The target was the beta-lactamase hydrolase-like protein phosphatase-like domain-containing protein.

Target sequence: MFRTLDDGLLVSPQITTADVAEAARLGVKLIINNRPEGEEPGQPSGDEIAAAAAGHGIAYVAIPVTHAGFSMPQLDATIDAIAAAQGPILAYCRSGTRSTLLWALARAKQGDAPDDLAGKAAEAGYDLSPIRVMLDSLSAR

Starting minibinder: QDQDKKKSAKEPHFIIIYLMRLLVENDFKDPEIIKAFKKFLKKFPEFKFQYEMFFDLLEKNKDNKEKLKEILEAMIMYADFMLFNA

This is the structural model for those sequences.
Amino acid sequence: MFRTLDDGLLVSPQITTADVAEAARLGVKLIINNRPEGEEPGQPSGDEIAAAAAGHGIAYVAIPVTHAGFSMPQLDATIDAIAAAQGPILAYCRSGTRSTLLWALARAKQGDAPDDLAGKAAEAGYDLSPIRVMLDSLSAR
Amino acid sequence: QDQDKKKSAKEPHFIIIYLMRLLVENDFKDPEIIKAFKKFLKKFPEFKFQYEMFFDLLEKNKDNKEKLKEILEAMIMYADFMLFNA
Repeated sequence: MFRTLDDGLLVSPQITTADVAEAARLGVKLIINNRPEGEEPGQPSGDEIAAAAAGHGIAYVAIPVTHAGFSMPQLDATIDAIAAAQGPILAYCRSGTRSTLLWALARAKQGDAPDDLAGKAAEAGYDLSPIRVMLDSLSAR
Repeated sequence: QDQDKKKSAKEPHFIIIYLMRLLVENDFKDPEIIKAFKKFLKKFPEFKFQYEMFFDLLEKNKDNKEKLKEILEAMIMYADFMLFNA
């Protein structure tokens, strides 16, 4: 199920090709895949999702986030992808959690207030408390 | 088990946190601990962003023992979350 994280930005657990068709119906123009390939048996491949997206005129980018954590290239790629998007964005990983955390870190790097980010995440059903110290640090730079 | 395949990622988390706890216990006076931390992050750059940030926060607060405890606890909460809940 797609959750609204911010204006023009949805997050989701792992999506299927049927979910790509629904994203198209909702006017999504960019899918960001935050899930590393092969995390679970039966996981749809990124190439399968990318092909379905292309069939609907939806742009696709992979910015995988492992359980090792986050990196500045991932934050920068996320900033660039959001800035270049031609309309609403759908980001996904296994549960939507890593997608939400990466979005929050990217927005904090751009100067967004951690309290505002936490509120938006909470409305979507995600808890930013595990990365709050990182958000504060990035936002204060 | 599938959870066992994630142990390599959590081992680096724990090694880094242990080094930073030692640094705090040594009042930031042992340069060999700092060298070990920087060497580890150079070897495993996927941990560099968040743990350099945590290191900077610890160093900035080195004269505030309560804040150092809070930052160390935040690092543990982060590592646990990334390994088991993210």

All structures and effects described here came from computational prediction, and none was measured.

The first variant, E46R+Q50K, was predicted to bind far worse than the starting design, the initial template. Binder Glu46 had rested against target Ala68, and Gln50 had hydrogen-bonded to that alanine's backbone and touched Met134. Long, positively charged side chains may have suited this uncharged patch poorly, but the variant had no reliable pose to confirm it.

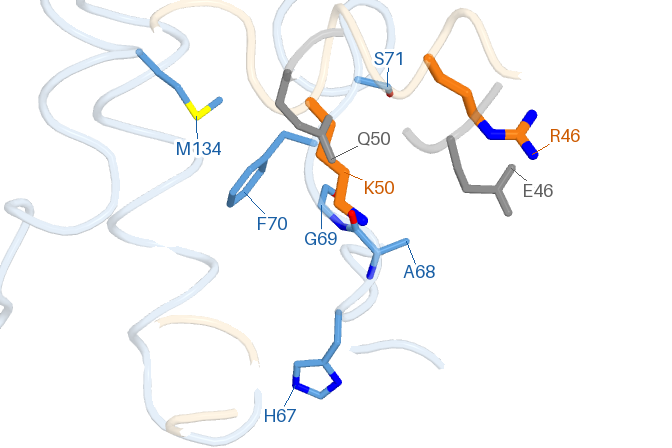
E46R+Q50K laid onto the template's pose near target Ala68 and Met134, with old side chains gray, new ones orange and target residues blue. These views use one predicted model apiece and draw its polar contacts as dashes; a bond that most other predictions lack is treated as absent in the text.

A9Q+F54Y+M82F performed better in the model and became the template. Where binder Ala9 had made no steady contact, Gln9 lay along target Thr66, His67 and Ala68 and hydrogen-bonded to the His67 backbone. Phe82 kept methionine's contacts with target His67 and Phe70 and added Val65 and Gly69, while Tyr54 stayed on Val133 and Met134. Fuller coverage of this target loop probably helped, though no swap was tested alone.

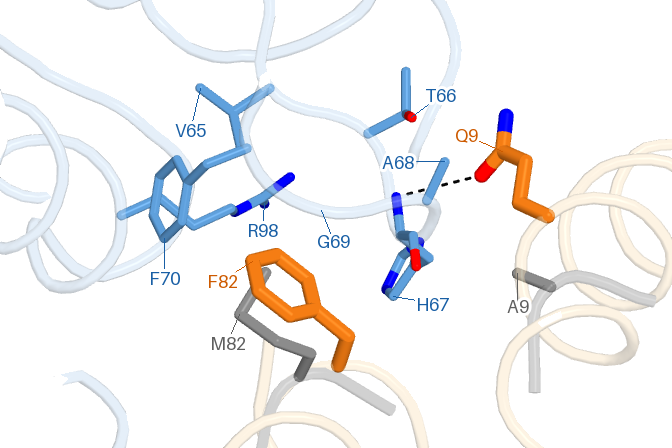
A9Q and M82F beside the target loop from Val65 to Phe70.

Y78L+F82H made predicted binding much weaker. Binder Tyr78 had hydrogen-bonded to the target's Phe70 backbone and packed against Phe70, Ile131 and Met134; leucine reached only Pro130 and Met134. The smaller, more polar His82 lost target Val65. Either swap could have loosened the hydrophobic packing.

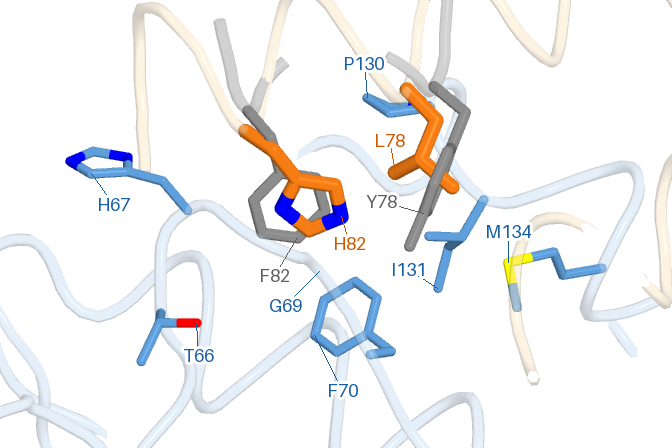
Y78L+F82H with target His67, Phe70, Pro130 and Met134.

With F49I+Q50L+A86G, the target was expected to be bound far less well, and no dependable pose emerged. The swaps removed the binder ring that had spanned target Ser71, Met72, Leu75, Met134 and Leu138, along with the amide suited to bonding with the Ala68 and Phe70 backbone. Glycine probably also made the binder's end floppier.

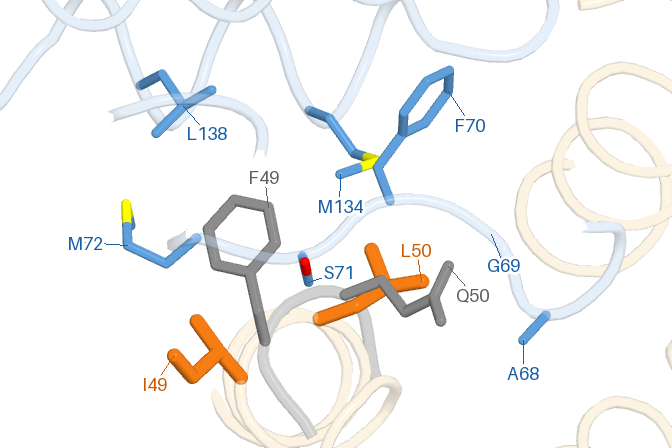
F49I and Q50L laid onto the template's pose near target Ala68, Phe70, Met72 and Leu138.

The predicted outcome for Q9L+Y78V was a large loss of affinity. Binder Leu9 could not reproduce glutamine's side-chain hydrogen bonding and made no steady contact. Val78 touched only target Pro130, apparently too short to fill tyrosine's place among Phe70, Ile131 and Met134.

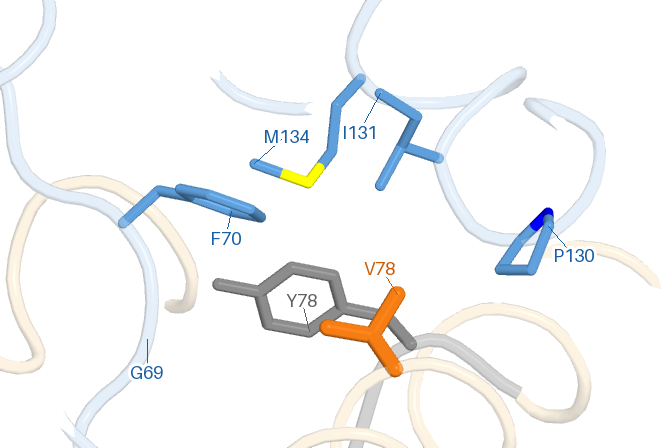
Y78V amid target Phe70, Pro130, Ile131 and Met134.

Modelled with the target, K6R+H13S appeared a much weaker binder. Binder Lys6 had packed against target His67, whereas arginine bonded to the Gly38 backbone. Ser13 lost histidine's hydrogen bonds to the His67 and Ala68 backbone, and Gln9 also lost its hold, suggesting that the binder's first helix had slipped from the loop.

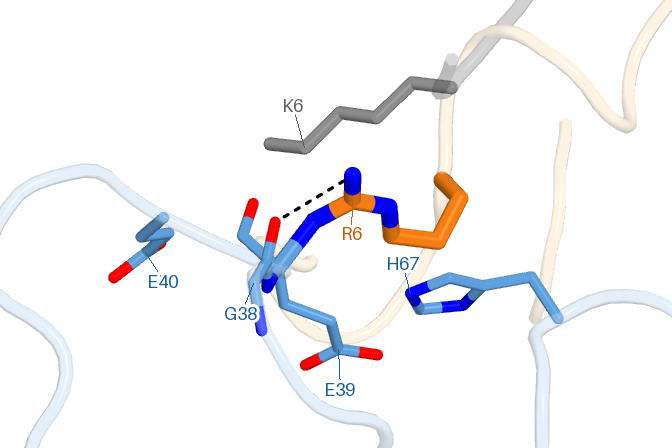
K6R near target Gly38 and His67, with the old binder laid onto the new pose.

The model indicated severely impaired binding for F47W+Y54Q and gave no trustworthy pose. Binder Phe47 had sat against target Ala68, and Tyr54 against Val133 and Met134. Tryptophan may have been too bulky, or glutamine too polar for that hydrophobic surface.

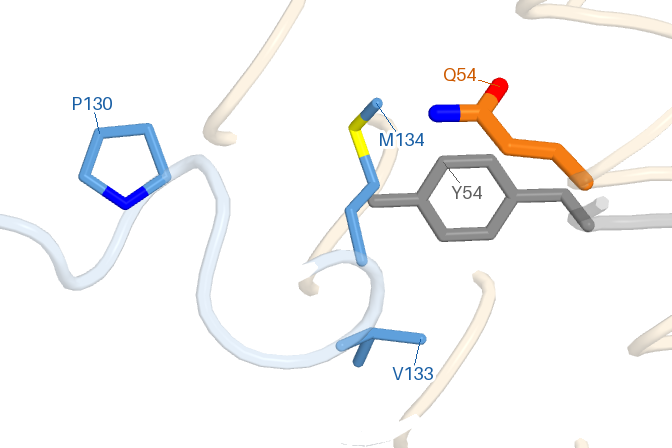
Y54Q beside target Pro130, Val133 and Met134.

Y78F+A86L performed on par with the template in the prediction and was not kept. Binder Phe78 gave up the hydrogen bond but retained target Phe70, Ile131 and Met134, suggesting that the hydroxyl was dispensable. Leu86 added packing on target His67 and Arg98, perhaps offsetting contacts that binder Gln9 lost.

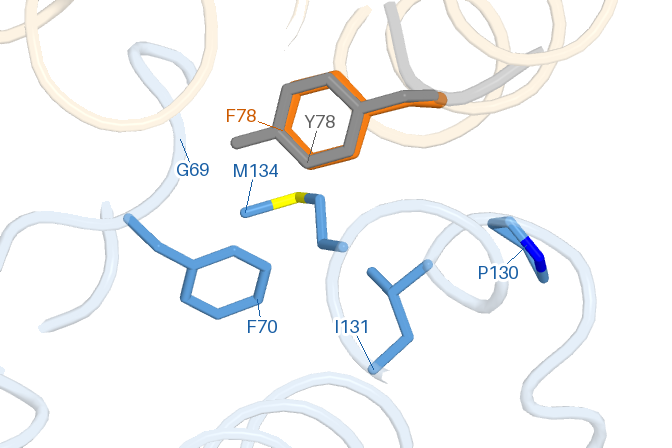
Y78F among target Phe70, Ile131 and Met134.

D63G+A86M made predicted binding stronger and became the template. Binder Met86 kept alanine's backbone hydrogen bond to target Arg94 and added packing against Thr66, His67 and Arg98, which a long, flexible side chain could reach. That was the likelier source of the gain, since binder position 63 made no steady target contact before or after, but an indirect effect of glycine remained possible.

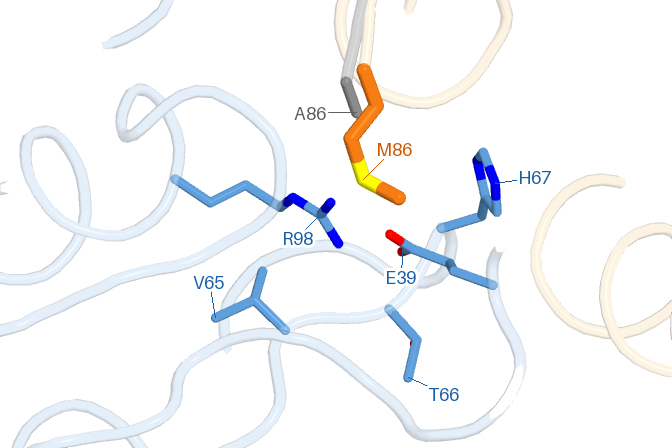
A86M beside target Thr66, His67 and Arg98.

Following D2Y+Y78N, the target was expected to be bound less well. Binder Asp2 had only grazed target Gly38, while Tyr2 packed against Gly38 and Glu39 and bonded to the latter's backbone. However, the small, polar Asn78 lost target Phe70 and scarcely reached Pro130, Ile131 and Met134. The gain at the edge seemingly could not repay the loss at the center.

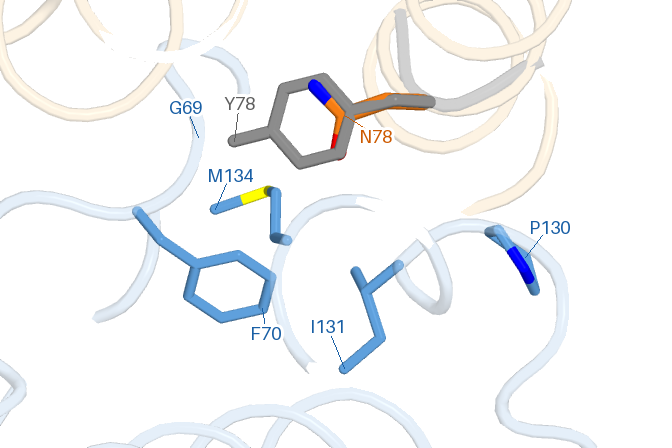
Y78N with target Phe70, Pro130, Ile131 and Met134.

For M53I+F81W, the prediction was essentially no change in affinity, and the template stayed. Binder Ile53 kept target Met134 but lost Ser137 and Leu138. Trp81 kept phenylalanine's contacts with target Thr97, Arg98 and Leu101 and added Pro130. The changes may have cancelled, or each may have mattered little.

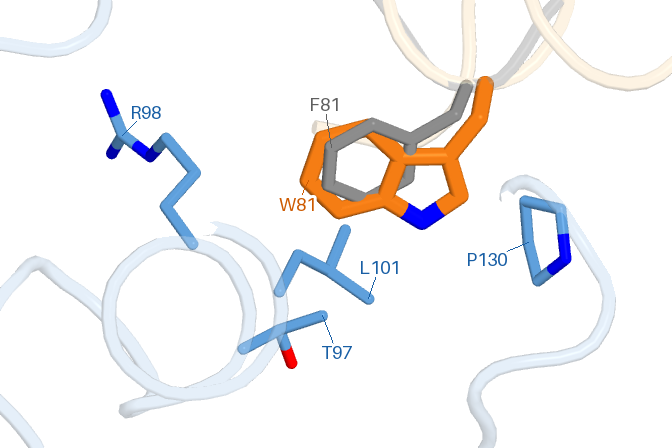
F81W against target Thr97, Arg98, Leu101 and Pro130.

D2Y+Y51R+Y78N appeared a far weaker binder in the model, with no credible pose. Adding Y51R deepened the loss seen with D2Y+Y78N, although binder Tyr51 had made no steady target contact. Interface contacts did not explain this; the tyrosine may have supported the binder's own fold.

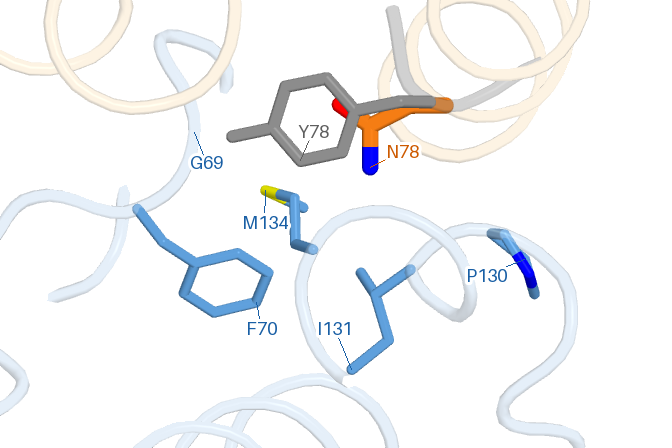
Y78N near target Gly69, Phe70 and Met134.

The model gave greatly impaired binding for D2Y+Y78N+F81W. Binder Tyr2 touched only target Glu39, and Asn78 bonded to the Pro130 backbone in place of tyrosine's hydrophobic packing. Trp81 again added target Pro130, yet the variant fell further than D2Y+Y78N, so the larger ring offered no rescue.

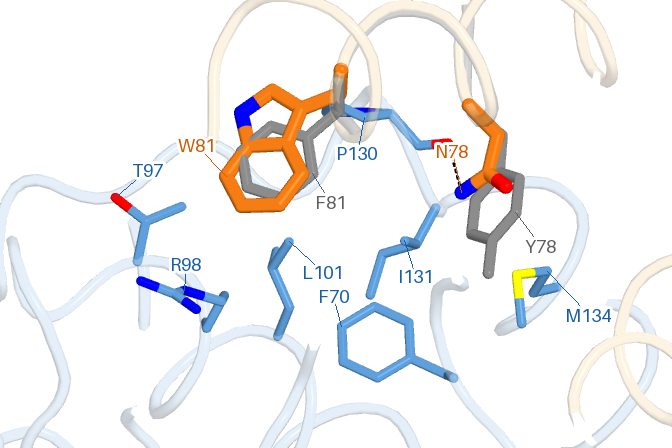
Y78N and F81W near target Phe70, Leu101 and Pro130.

K6H+Y78M was predicted to perform about as well as the template and was not adopted. Binder His6 packed against target His67 as lysine had. Met78 retained only target Met134, so the contacts did not explain why it fared better than the leucine variant. Its flexible, hydrophobic chain may have fitted the space more easily.

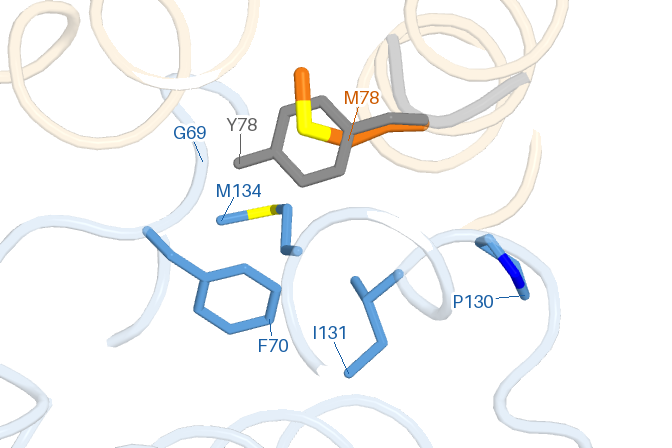
Y78M among target Phe70, Ile131 and Met134.

F47W+F82W made modelled binding much weaker. Binder Trp47 still touched target Ala68, and Trp82 kept phenylalanine's packing partners while adding Arg98. However, the backbone bond from position 82 to target His67 disappeared, as did binder Tyr78's bond to Phe70 and Met53's contact with Leu138. The extra bulk may have pushed neighboring residues out of place.

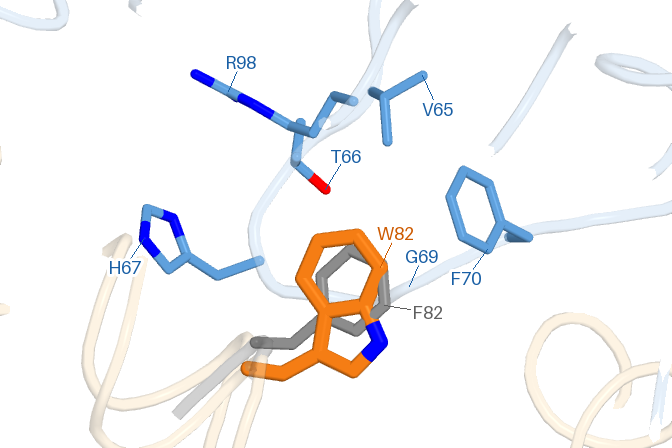
F82W beside target Val65, His67, Phe70 and Arg98.

With F47Y+F82M, the target was expected to be bound more weakly. Binder Tyr47 stayed on target Ala68, but Met82 held only Gly69 and Phe70, losing Val65 and His67. Binder Lys6 and Gln9 also lost contacts with that loop. This supported a role for Phe82 in the earlier gain, though the added hydroxyl at 47 could have contributed to the drop.

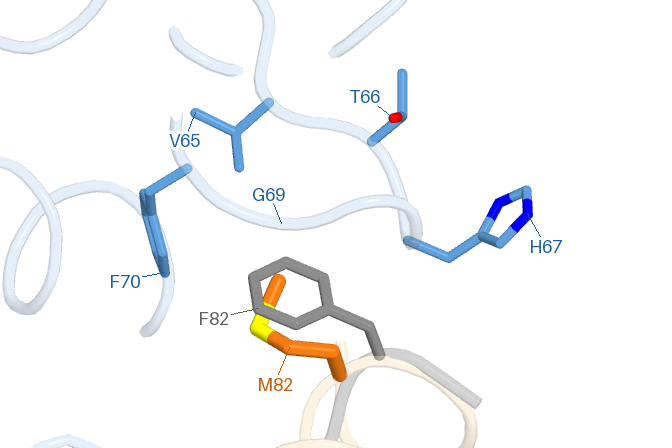
F82M along the target loop from Val65 to Phe70.

The predicted outcome for F81L+F82Q was a steep loss of affinity. Binder Leu81 kept target Leu101 and gained Pro130 but lost Thr97 and Arg98, while Gln82 touched only His67. Replacing both rings probably left too little hydrophobic surface against the target.

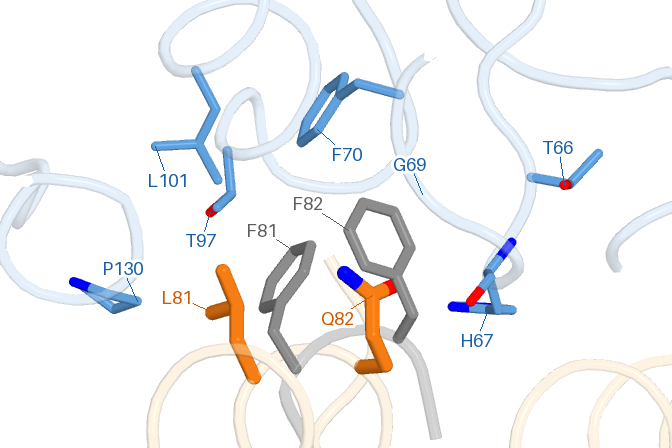
F81L+F82Q near target His67, Phe70, Thr97 and Leu101.

The best design overall carried A9Q+F54Y+M82F and D63G+A86M. It had a confidently modelled interface and was predicted to bind better than the start.

Final sequence: QDQDKKKSQKEPHFIIIYLMRLLVENDFKDPEIIKAFKKFLKKFPEFKFQYEMYFDLLEKNKGNKEKLKEILEAMIMYADFFLFNM

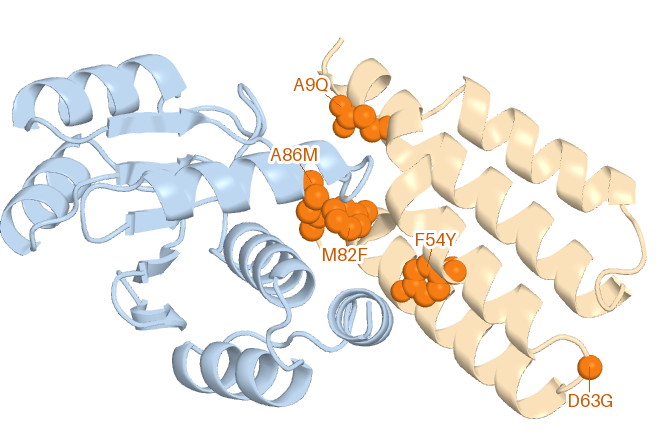
The final complex, with the target pale blue, the binder pale orange and side chains that differ from the start as orange spheres.

The predictions favored a binder that gripped the target's Val65 to Phe70 loop with both hydrogen bonds and packing. Binder Gln9, His13 and Gln50 supplied polar groups for the loop's backbone, Phe47 covered Ala68, and Phe82 lay along the loop. Met86 bridged target Thr66, His67 and Arg98. On the neighboring hydrophobic surface around target Met134, the favored arrangement was Phe49, Met53, Tyr54 and a large, mostly nonpolar residue at 78, where tyrosine, phenylalanine and methionine all appeared acceptable. An aromatic ring at binder position 81 suited target Thr97, Arg98 and Leu101.

The predictions disfavored variants with leucine, valine or asparagine at 78, departures from phenylalanine at 47 or 82, loss of the backbone-bonding side chains at 9, 13 or 50, and arginine at 51. Because every variant combined swaps, these preferences were inferences rather than single-residue effects.